Q: The target is a DUF6285 domain-containing protein from a Chloroflexota bacterium.

Target sequence: MAEQHGALDGLDGVELLRIASETLMEQVGPAVPGDRRYELLMANNAIGIASRELEAGEGPGRAALARLEALYGESPTDDDWRGRLSELTARFAADIRSGAFDEGPRRDAALAHVREATLDAVRVGNPRYLQRRGIE

Starting minibinder: MDEEYELEEALFELAVKYMGLDPENPEDREEIKELFFSIVGAYVLKKAFKSGDFGIIDEFFEEALERLKNQ

Folding the sequences together gives this model.
């Protein structure tokens, strides 16, 4: 099993991040001065976020794009879906901030997207939050 | 506030509203803070590492909280 760790494996990034996190906390952490422990913990937190983002893959982003396309009446995107997601996300953020969805026929769909996008963000950022709140 | 995370901050603000959390209620403050960092944490951490000043993490939260109170 230990010999399966190869540079050509598409999941090596997640494994390397886990190893880096363990090495930092187990071997570097004990030598870190107390007034620097906060920075170490935050670096380790960032590593965890990156690892979970890699594990999540394309599914959440593609689902988010589909919801935004439906919200705005846009045709499904076949190429450069990441670019399109970025464009519609920026539009949605501006519309949220301006109050465009506070009332009207698109309010329920906008709320559903906020809920699902927030859950996707929290699954990457702090999945224990969902467990502690009984949401997942 | 940096334009690069406007969506995440907007999601945080709406999530607070739709979860029924009250930014004026001290009992909700810790949950709002945890939700903030669960959604926006990656961007806040990037800023702290680039600046070398981890005190800005709390500043980002306090600014976001004040925006909620003014809505």
């Amino acid at each position: 099993m230990a010999e399966q760790h190869g540079a050509l494996d598409g999941l090596d990034g997640v494994e390397l991040l886990r190893i880096a996190s363990e090495t930092l906390m187990e071997q570097v952490g004990p030598a870190v001065p107390g007034d620097r422990r906060y920075e170490l913990l935050m670096a380790n937190n960032a590593i965890g976020i990156a690892s979970r983002e890699l594990e999540a893959g394309e599914g959440p982003g593609r689902a988010a794009l589909a919801r935004l396309e439906a919200l705005y009446g846009e045709s499904p995107t076949d190429d450069d879906w990441r670019g399109r997601l970025s464009e519609l996300t920026a539009r949605f953020a501006a519309d949220i901030r301006s109050g465009a969805f506070d009332e009207g026929p698109r309010r329920d769909a906008a709320l559903a997207h906020v809920r699902e996008a927030t859950l996707d963000a929290v699954r990457v950022g702090n999945p224990r939050y969902l467990q502690r709140r009984g949401i997942e | 506030m940096d334009e690069e995370y406007e969506l995440e901050e907007a999601l945080f603000e709406l999530a607070v509203k739709y979860m029924g959390l009250d930014p004026e209620n001290p009992e909700d403050r810790e949950e709002i803070k945890e939700l903030f960092f669960s959604i926006v944490g990656a961007y806040v951490l990037k800023k702290a590492f680039k600046s070398g000043d981890f005190g800005i993490i709390d500043e980002f939260f306090e600014e976001a909280l004040e925006r909620l109170k003014n809505q």

How does this binder sit?

A: Nothing here has been made or tested; structures and binding effects alike are computed. The binder's first helix lays leucines against the target's Phe92, Ile96, Val114 and Ala117, and pairs glutamates with Arg97. Its second runs from the target's Tyr129, Arg132 and Arg133 to a patch around Met42, which its third also reaches. Each mutant alters the best binder so far, called the template.

Q: Do glutamate in place of Leu11, histidine in place of Tyr18 and valine in place of Glu31 push affinity up or down?

A: Far down, by prediction. Leu11 sat against the target's Val114 and Ala117, Tyr18 against Leu111, and Glu31 bonded to Tyr129 and Arg133. The mutant cannot be placed reliably. Burying a charge at position 11 could be costly, but the mutations cannot be separated.

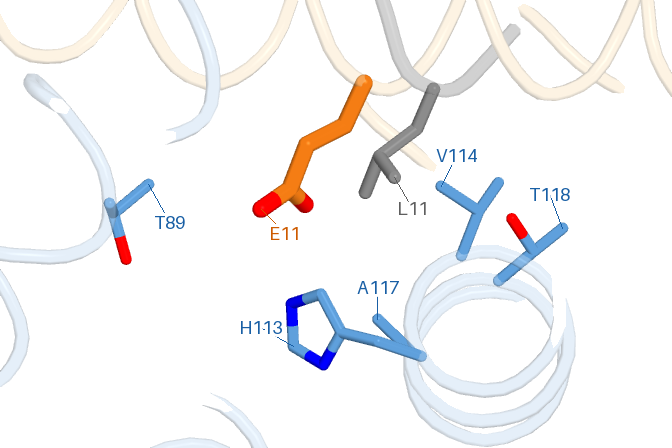
Glutamate in place of Leu11 near the target's Val114 and Ala117, with the old side chain gray, the new orange and target residues blue. Dashes in these pictures mark polar contacts in a single prediction; the text counts only contacts that most of the models share.

Q: Up, down or flat: tyrosine in place of Glu31, leucine in place of Ser38 and glutamate in place of Arg67?

A: Sharply down in the model, with no dependable binding arrangement. Leucine cannot make Ser38's hydrogen bond to the target's Asn126, nor tyrosine Glu31's salt bridge. Any relief from removing Arg67's like charge near the target's Arg97 seems outweighed.

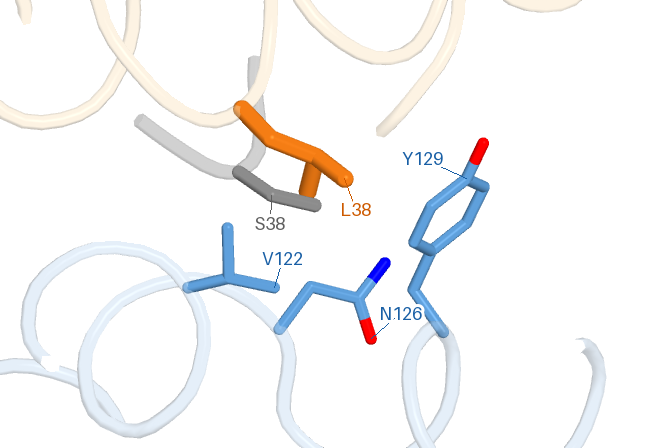
Leucine in place of Ser38, with the target's Val122, Asn126 and Tyr129.

Q: Is the binder worse with threonine in place of Ile39, leucine in place of Phe49 and proline in place of Leu68?

A: Yes, it is predicted to be far worse, and its position becomes uncertain. Ile39 touched the target's Thr118, and Phe49 covered Met42, Ala43 and Ala46. Leu68 had no regular partner on the target, but proline might disrupt the third helix.

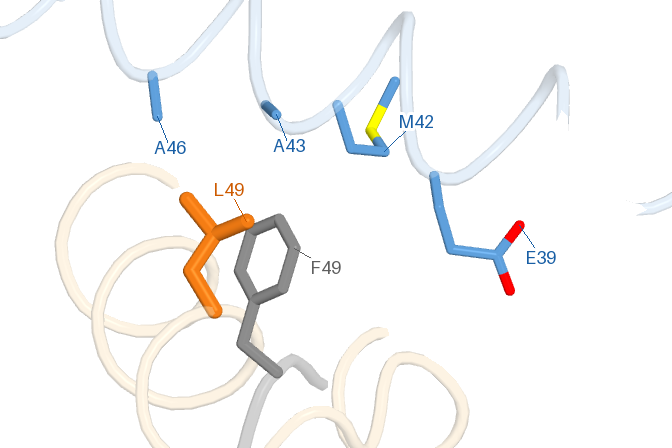
Leucine in place of Phe49, with the target's Met42, Ala43 and Ala46.

Q: Tell me if phenylalanine in place of Leu7 compromises binding.

A: No, predicted binding is about the same. The ring keeps leucine's contacts with the target's Thr89 and Phe92 and adds Ala93 and Ala117. There seems to be room for it but no reward, so the template stays.

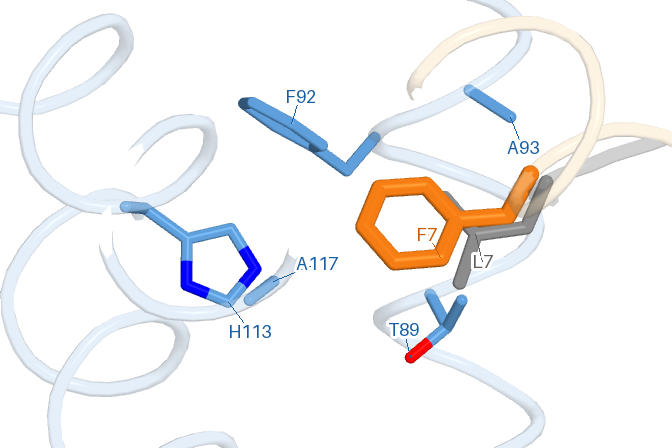
Phenylalanine in place of Leu7, with the target's Thr89, Phe92, Ala93 and Ala117.

Q: What is the effect of methionine in place of Glu6, isoleucine in place of Glu31 and aspartate in place of Glu34?

A: Negative, as computed. Position 6 loses its faint contact with the target's Arg97. Ile31 only grazes Tyr129 and Arg133, and the shorter Asp34 pairs with Arg132 but no longer Arg133, leaving that arginine without either acidic partner. The binder's Glu9 salt bridge and Ile39 contact also go.

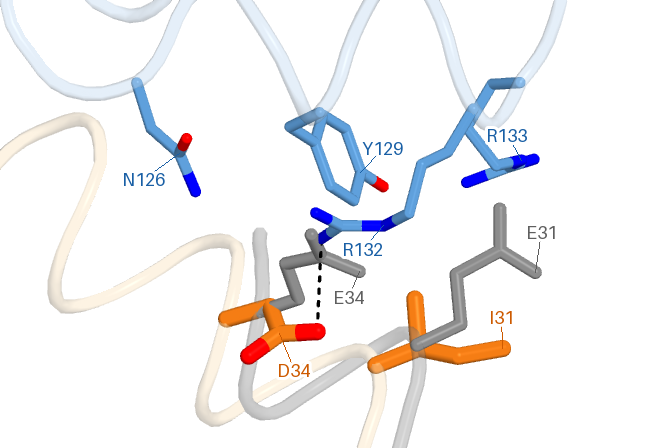
Aspartate in place of Glu34 and isoleucine in place of Glu31, with the target's Tyr129, Arg132 and Arg133.

Q: What is your opinion of leucine in place of Glu34, phenylalanine in place of Leu35 and leucine in place of Ile57: up or down?

A: Neither, the prediction suggests. Leu34 gives up the salt bridges but lies against the target's Tyr129 and Arg132. Phe35 keeps Tyr129 and adds Thr118, while Leu57 only brushes Met42 and Tyr38. Gains and losses may cancel; the template is unchanged.

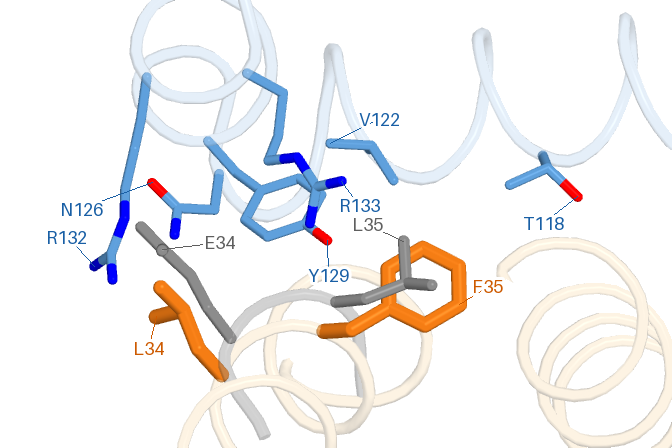
Leucine in place of Glu34 and phenylalanine in place of Leu35, with the target's Thr118, Tyr129 and Arg132.

Q: Up, down or flat: arginine in place of Glu31, tyrosine in place of Leu45 and valine in place of Ile57?

A: Down, in the model. Tyr45 trades the target's Ala46 for Ile49 and hydrogen-bonds to Asn45, and Val57 still meets Met42. Arg31 loses its hold on Tyr129 and Arg133, plausibly because the two arginines repel.

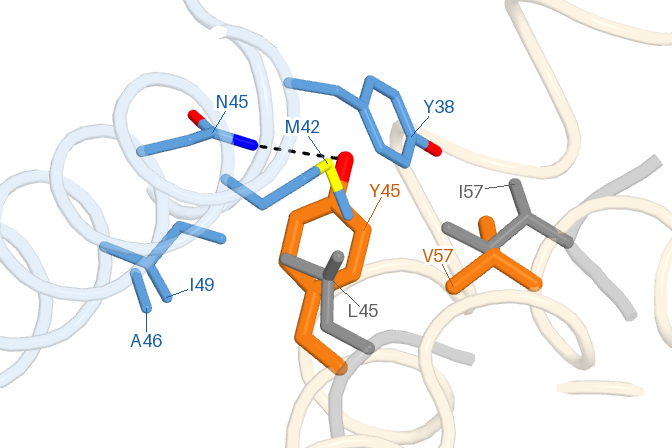
Tyrosine in place of Leu45 and valine in place of Ile57, with the target's Met42, Asn45 and Ile49.

Q: Is it a worse binder with aspartate in place of Glu6, alanine in place of Leu11 and lysine in place of Tyr18?

A: Yes, predicted binding is weaker, and no trustworthy placement emerges. Glu6 contributed little contact, so likelier causes are alanine leaving a gap at the target's Val114 and Ala117, or lysine bringing charge beside Leu111.

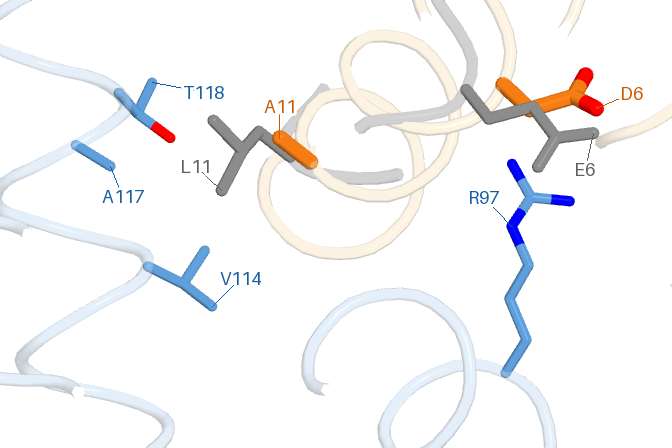
Alanine in place of Leu11 and aspartate in place of Glu6, with the target's Arg97, Val114 and Ala117.

Q: Does aspartate in place of Glu13 compromise binding?

A: No, modelled binding is intact, though no better. The shorter acid loses the salt bridge to the target's Arg97, which suggests this pairing is dispensable. The template keeps glutamate.

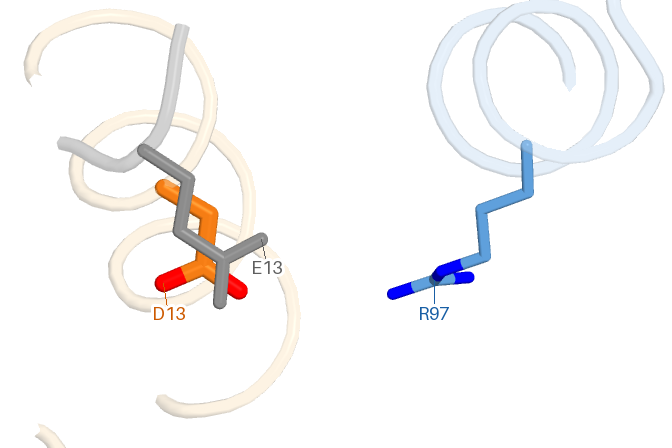
Aspartate in place of Glu13, with the target's Arg97.

Q: What comes of valine in place of Ser38, arginine in place of Phe49 and tryptophan in place of Phe54?

A: Negative, strongly so by prediction, with no convincing bound structure. Valine lacks the hydroxyl that bonded to the target's Asn126, arginine brings charge to the nonpolar patch at Met42 and Ala43, and tryptophan adds bulk by Glu39 and Met42. Any could be responsible.

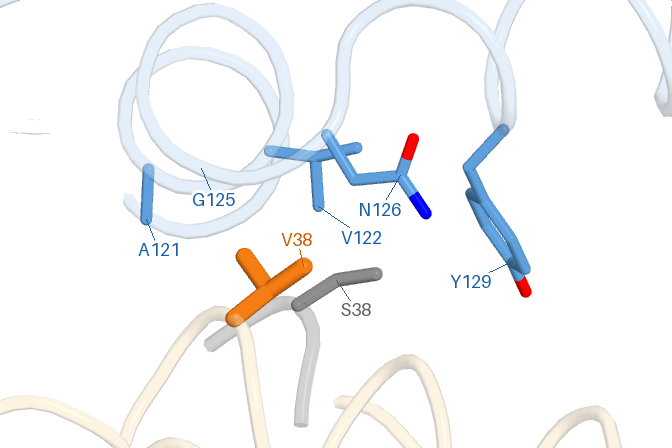
Valine in place of Ser38, with the target's Val122, Asn126 and Tyr129.

Q: Would you say valine in place of Ala15, arginine in place of Glu31 and methionine in place of Leu45 move affinity up or down?

A: Down, as computed. Val15 just skims the target's Thr118. Met45 keeps Met42 and trades Asn45 and Ala46 for Ile49, while the binder's Ile57 leaves Met42. Arg31 again finds no partner, making it a recurring suspect.

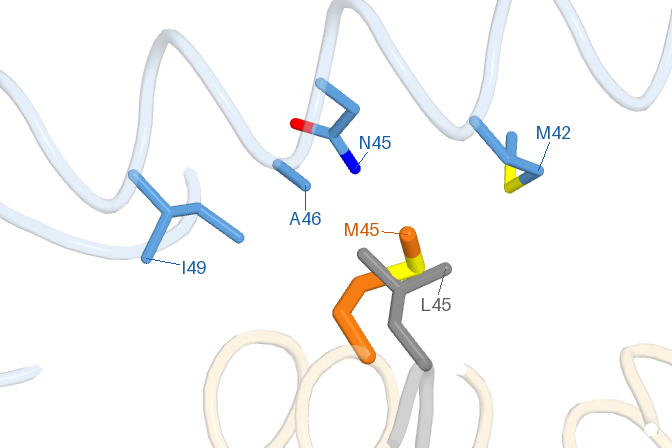
Methionine in place of Leu45, with the target's Met42, Asn45, Ala46 and Ile49.

Q: Up, down or flat: arginine in place of Leu35?

A: Steeply down in the prediction; this mutation alone leaves the binding arrangement unresolved. Leucine rested on the target's Tyr129, and phenylalanine was tolerated in an earlier mutant, so the site appears to want a nonpolar side chain.

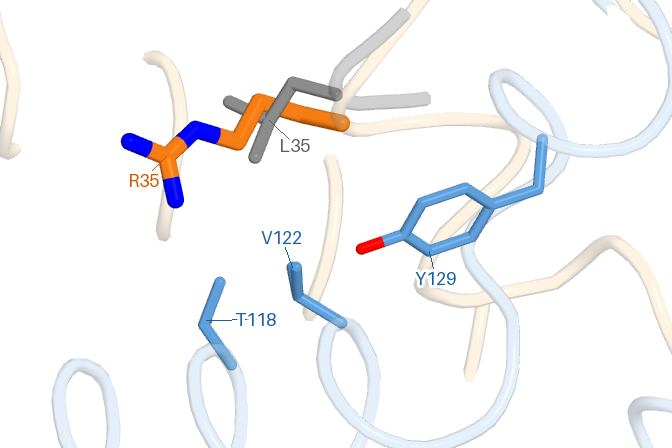
Arginine in place of Leu35, with the target's Thr118, Val122 and Tyr129.

Q: Is the binder worse with glutamine in place of Ala15?

A: No, it is predicted to bind better. Alanine made no lasting contact, whereas glutamine reaches the target's Thr118. That reach may explain the gain, although the binder's Ile57 loses Met42. This mutant becomes the template.

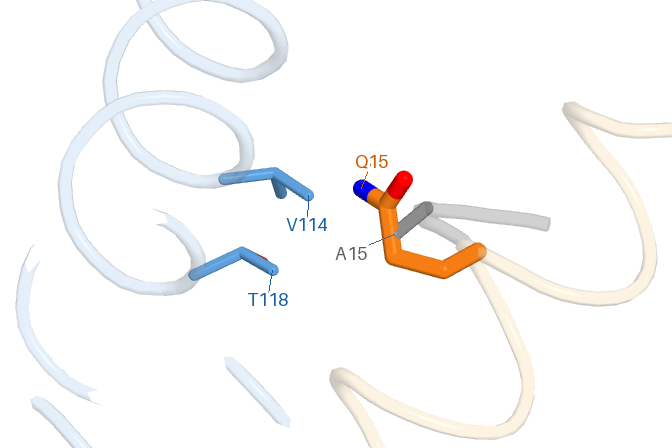
Glutamine in place of Ala15, with the target's Val114 and Thr118.

Q: Tell me if isoleucine in place of Leu45, leucine in place of Phe49 and glutamate in place of Asp58 compromise binding.

A: They don't; they strengthen it in the model, and all carry forward. Ile45 adds the target's Ala46 and Ile49 to Met42 and Asn45. Leu49 keeps Ala43 but drops Met42, and position 58 stays off the interface. Elsewhere, the binder's Lys46 pairs with the target's Glu53, Glu3 meets Ala90, and Ile57 regains Met42. The credit cannot be divided, but Leu49 now seems an unlikely sole cause of the loss in the proline mutant.

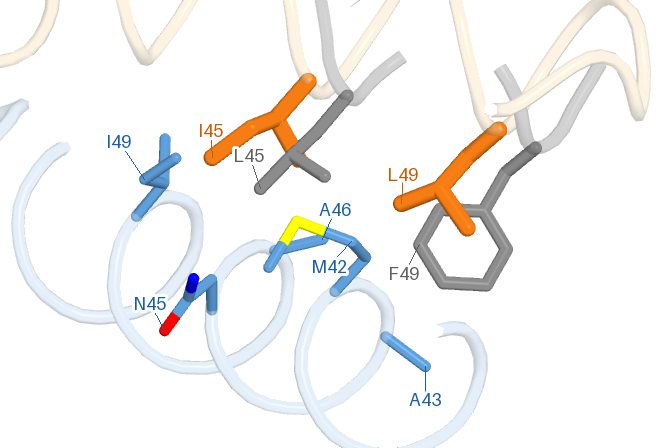
Isoleucine in place of Leu45 and leucine in place of Phe49, with the target's Met42, Ala43, Ala46 and Ile49.

Q: What is the effect of alanine in place of Leu14, leucine in place of Arg29 and tryptophan in place of Ile57?

A: Negative, by prediction. Ala14 keeps the target's Val114 but loses Ile96, Trp57 keeps Met42 but loses Tyr38, and position 29 stays clear of the target. The binder's Leu7 also leaves Phe92 and Ala93. Thinner nonpolar packing may outweigh gains such as a salt bridge from the binder's Lys17 to the target's Asp102.

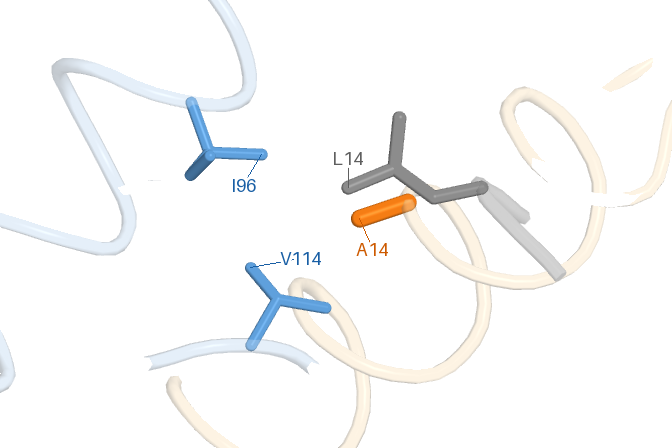
Alanine in place of Leu14, with the target's Ile96 and Val114.

Q: Your opinion on threonine in place of Ser51, glutamate in place of Phe60 and lysine in place of Glu63: up or down?

A: Up, as modelled, making this the template. None of these positions engages the target consistently, before or after, and the binder's Glu3 and Ile45 actually shed contacts. The contacts do not explain the gain.

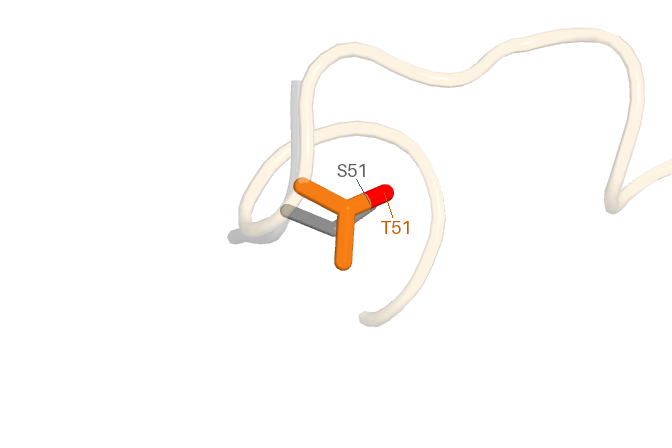
Threonine in place of Ser51, with no target residue close enough to draw.

Q: Which design is best overall?

A: That last template, predicted to bind far better than the start, with a confidently modelled interface. It carries Gln15, Ile45, Leu49, Thr51, Glu58, Glu60 and Lys63.

Final sequence: MDEEYELEEALFELQVKYMGLDPENPEDREEIKELFFSIVGAYVIKKALKTGDFGIIEEEFEKALERLKNQ

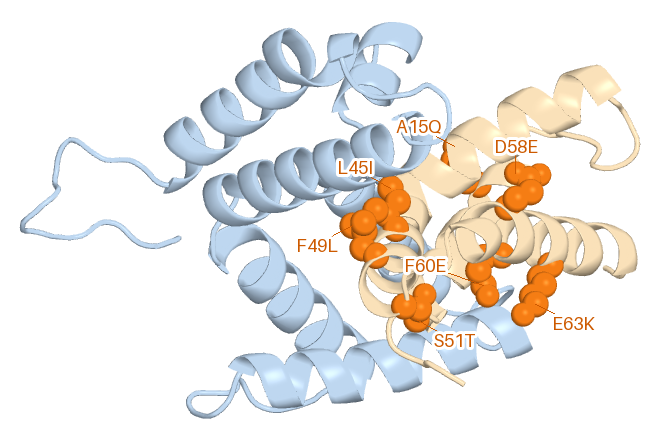
The final complex, with the target pale blue, the binder pale orange and side chains that differ from the start as orange spheres.

Q: So what does this target want from a binder?

A: The predictions favor nonpolar side chains at binder positions 7, 11 and 14, against the target's Phe92, Ala117, Val114 and Ile96, and at 35, against Tyr129. They favor the binder's Ile45, Leu49, Phe54 and Ile57 around the target's Met42 and Ala43. Glutamine helps at 15, although its contact with the target's Thr118 does not persist in the final model.

They also favor keeping the binder's Glu31 facing the target's Arg133, and Ser38 bonded to Asn126. Every mutant replacing either is predicted to be worse, though always alongside other mutations. The salt bridges from binder positions 13 and 34 look more negotiable. The clearest thing to avoid is arginine at 35; grouped mutations also argue against charge at 11 or 49, alanine at 11 or 14, and proline in the third helix.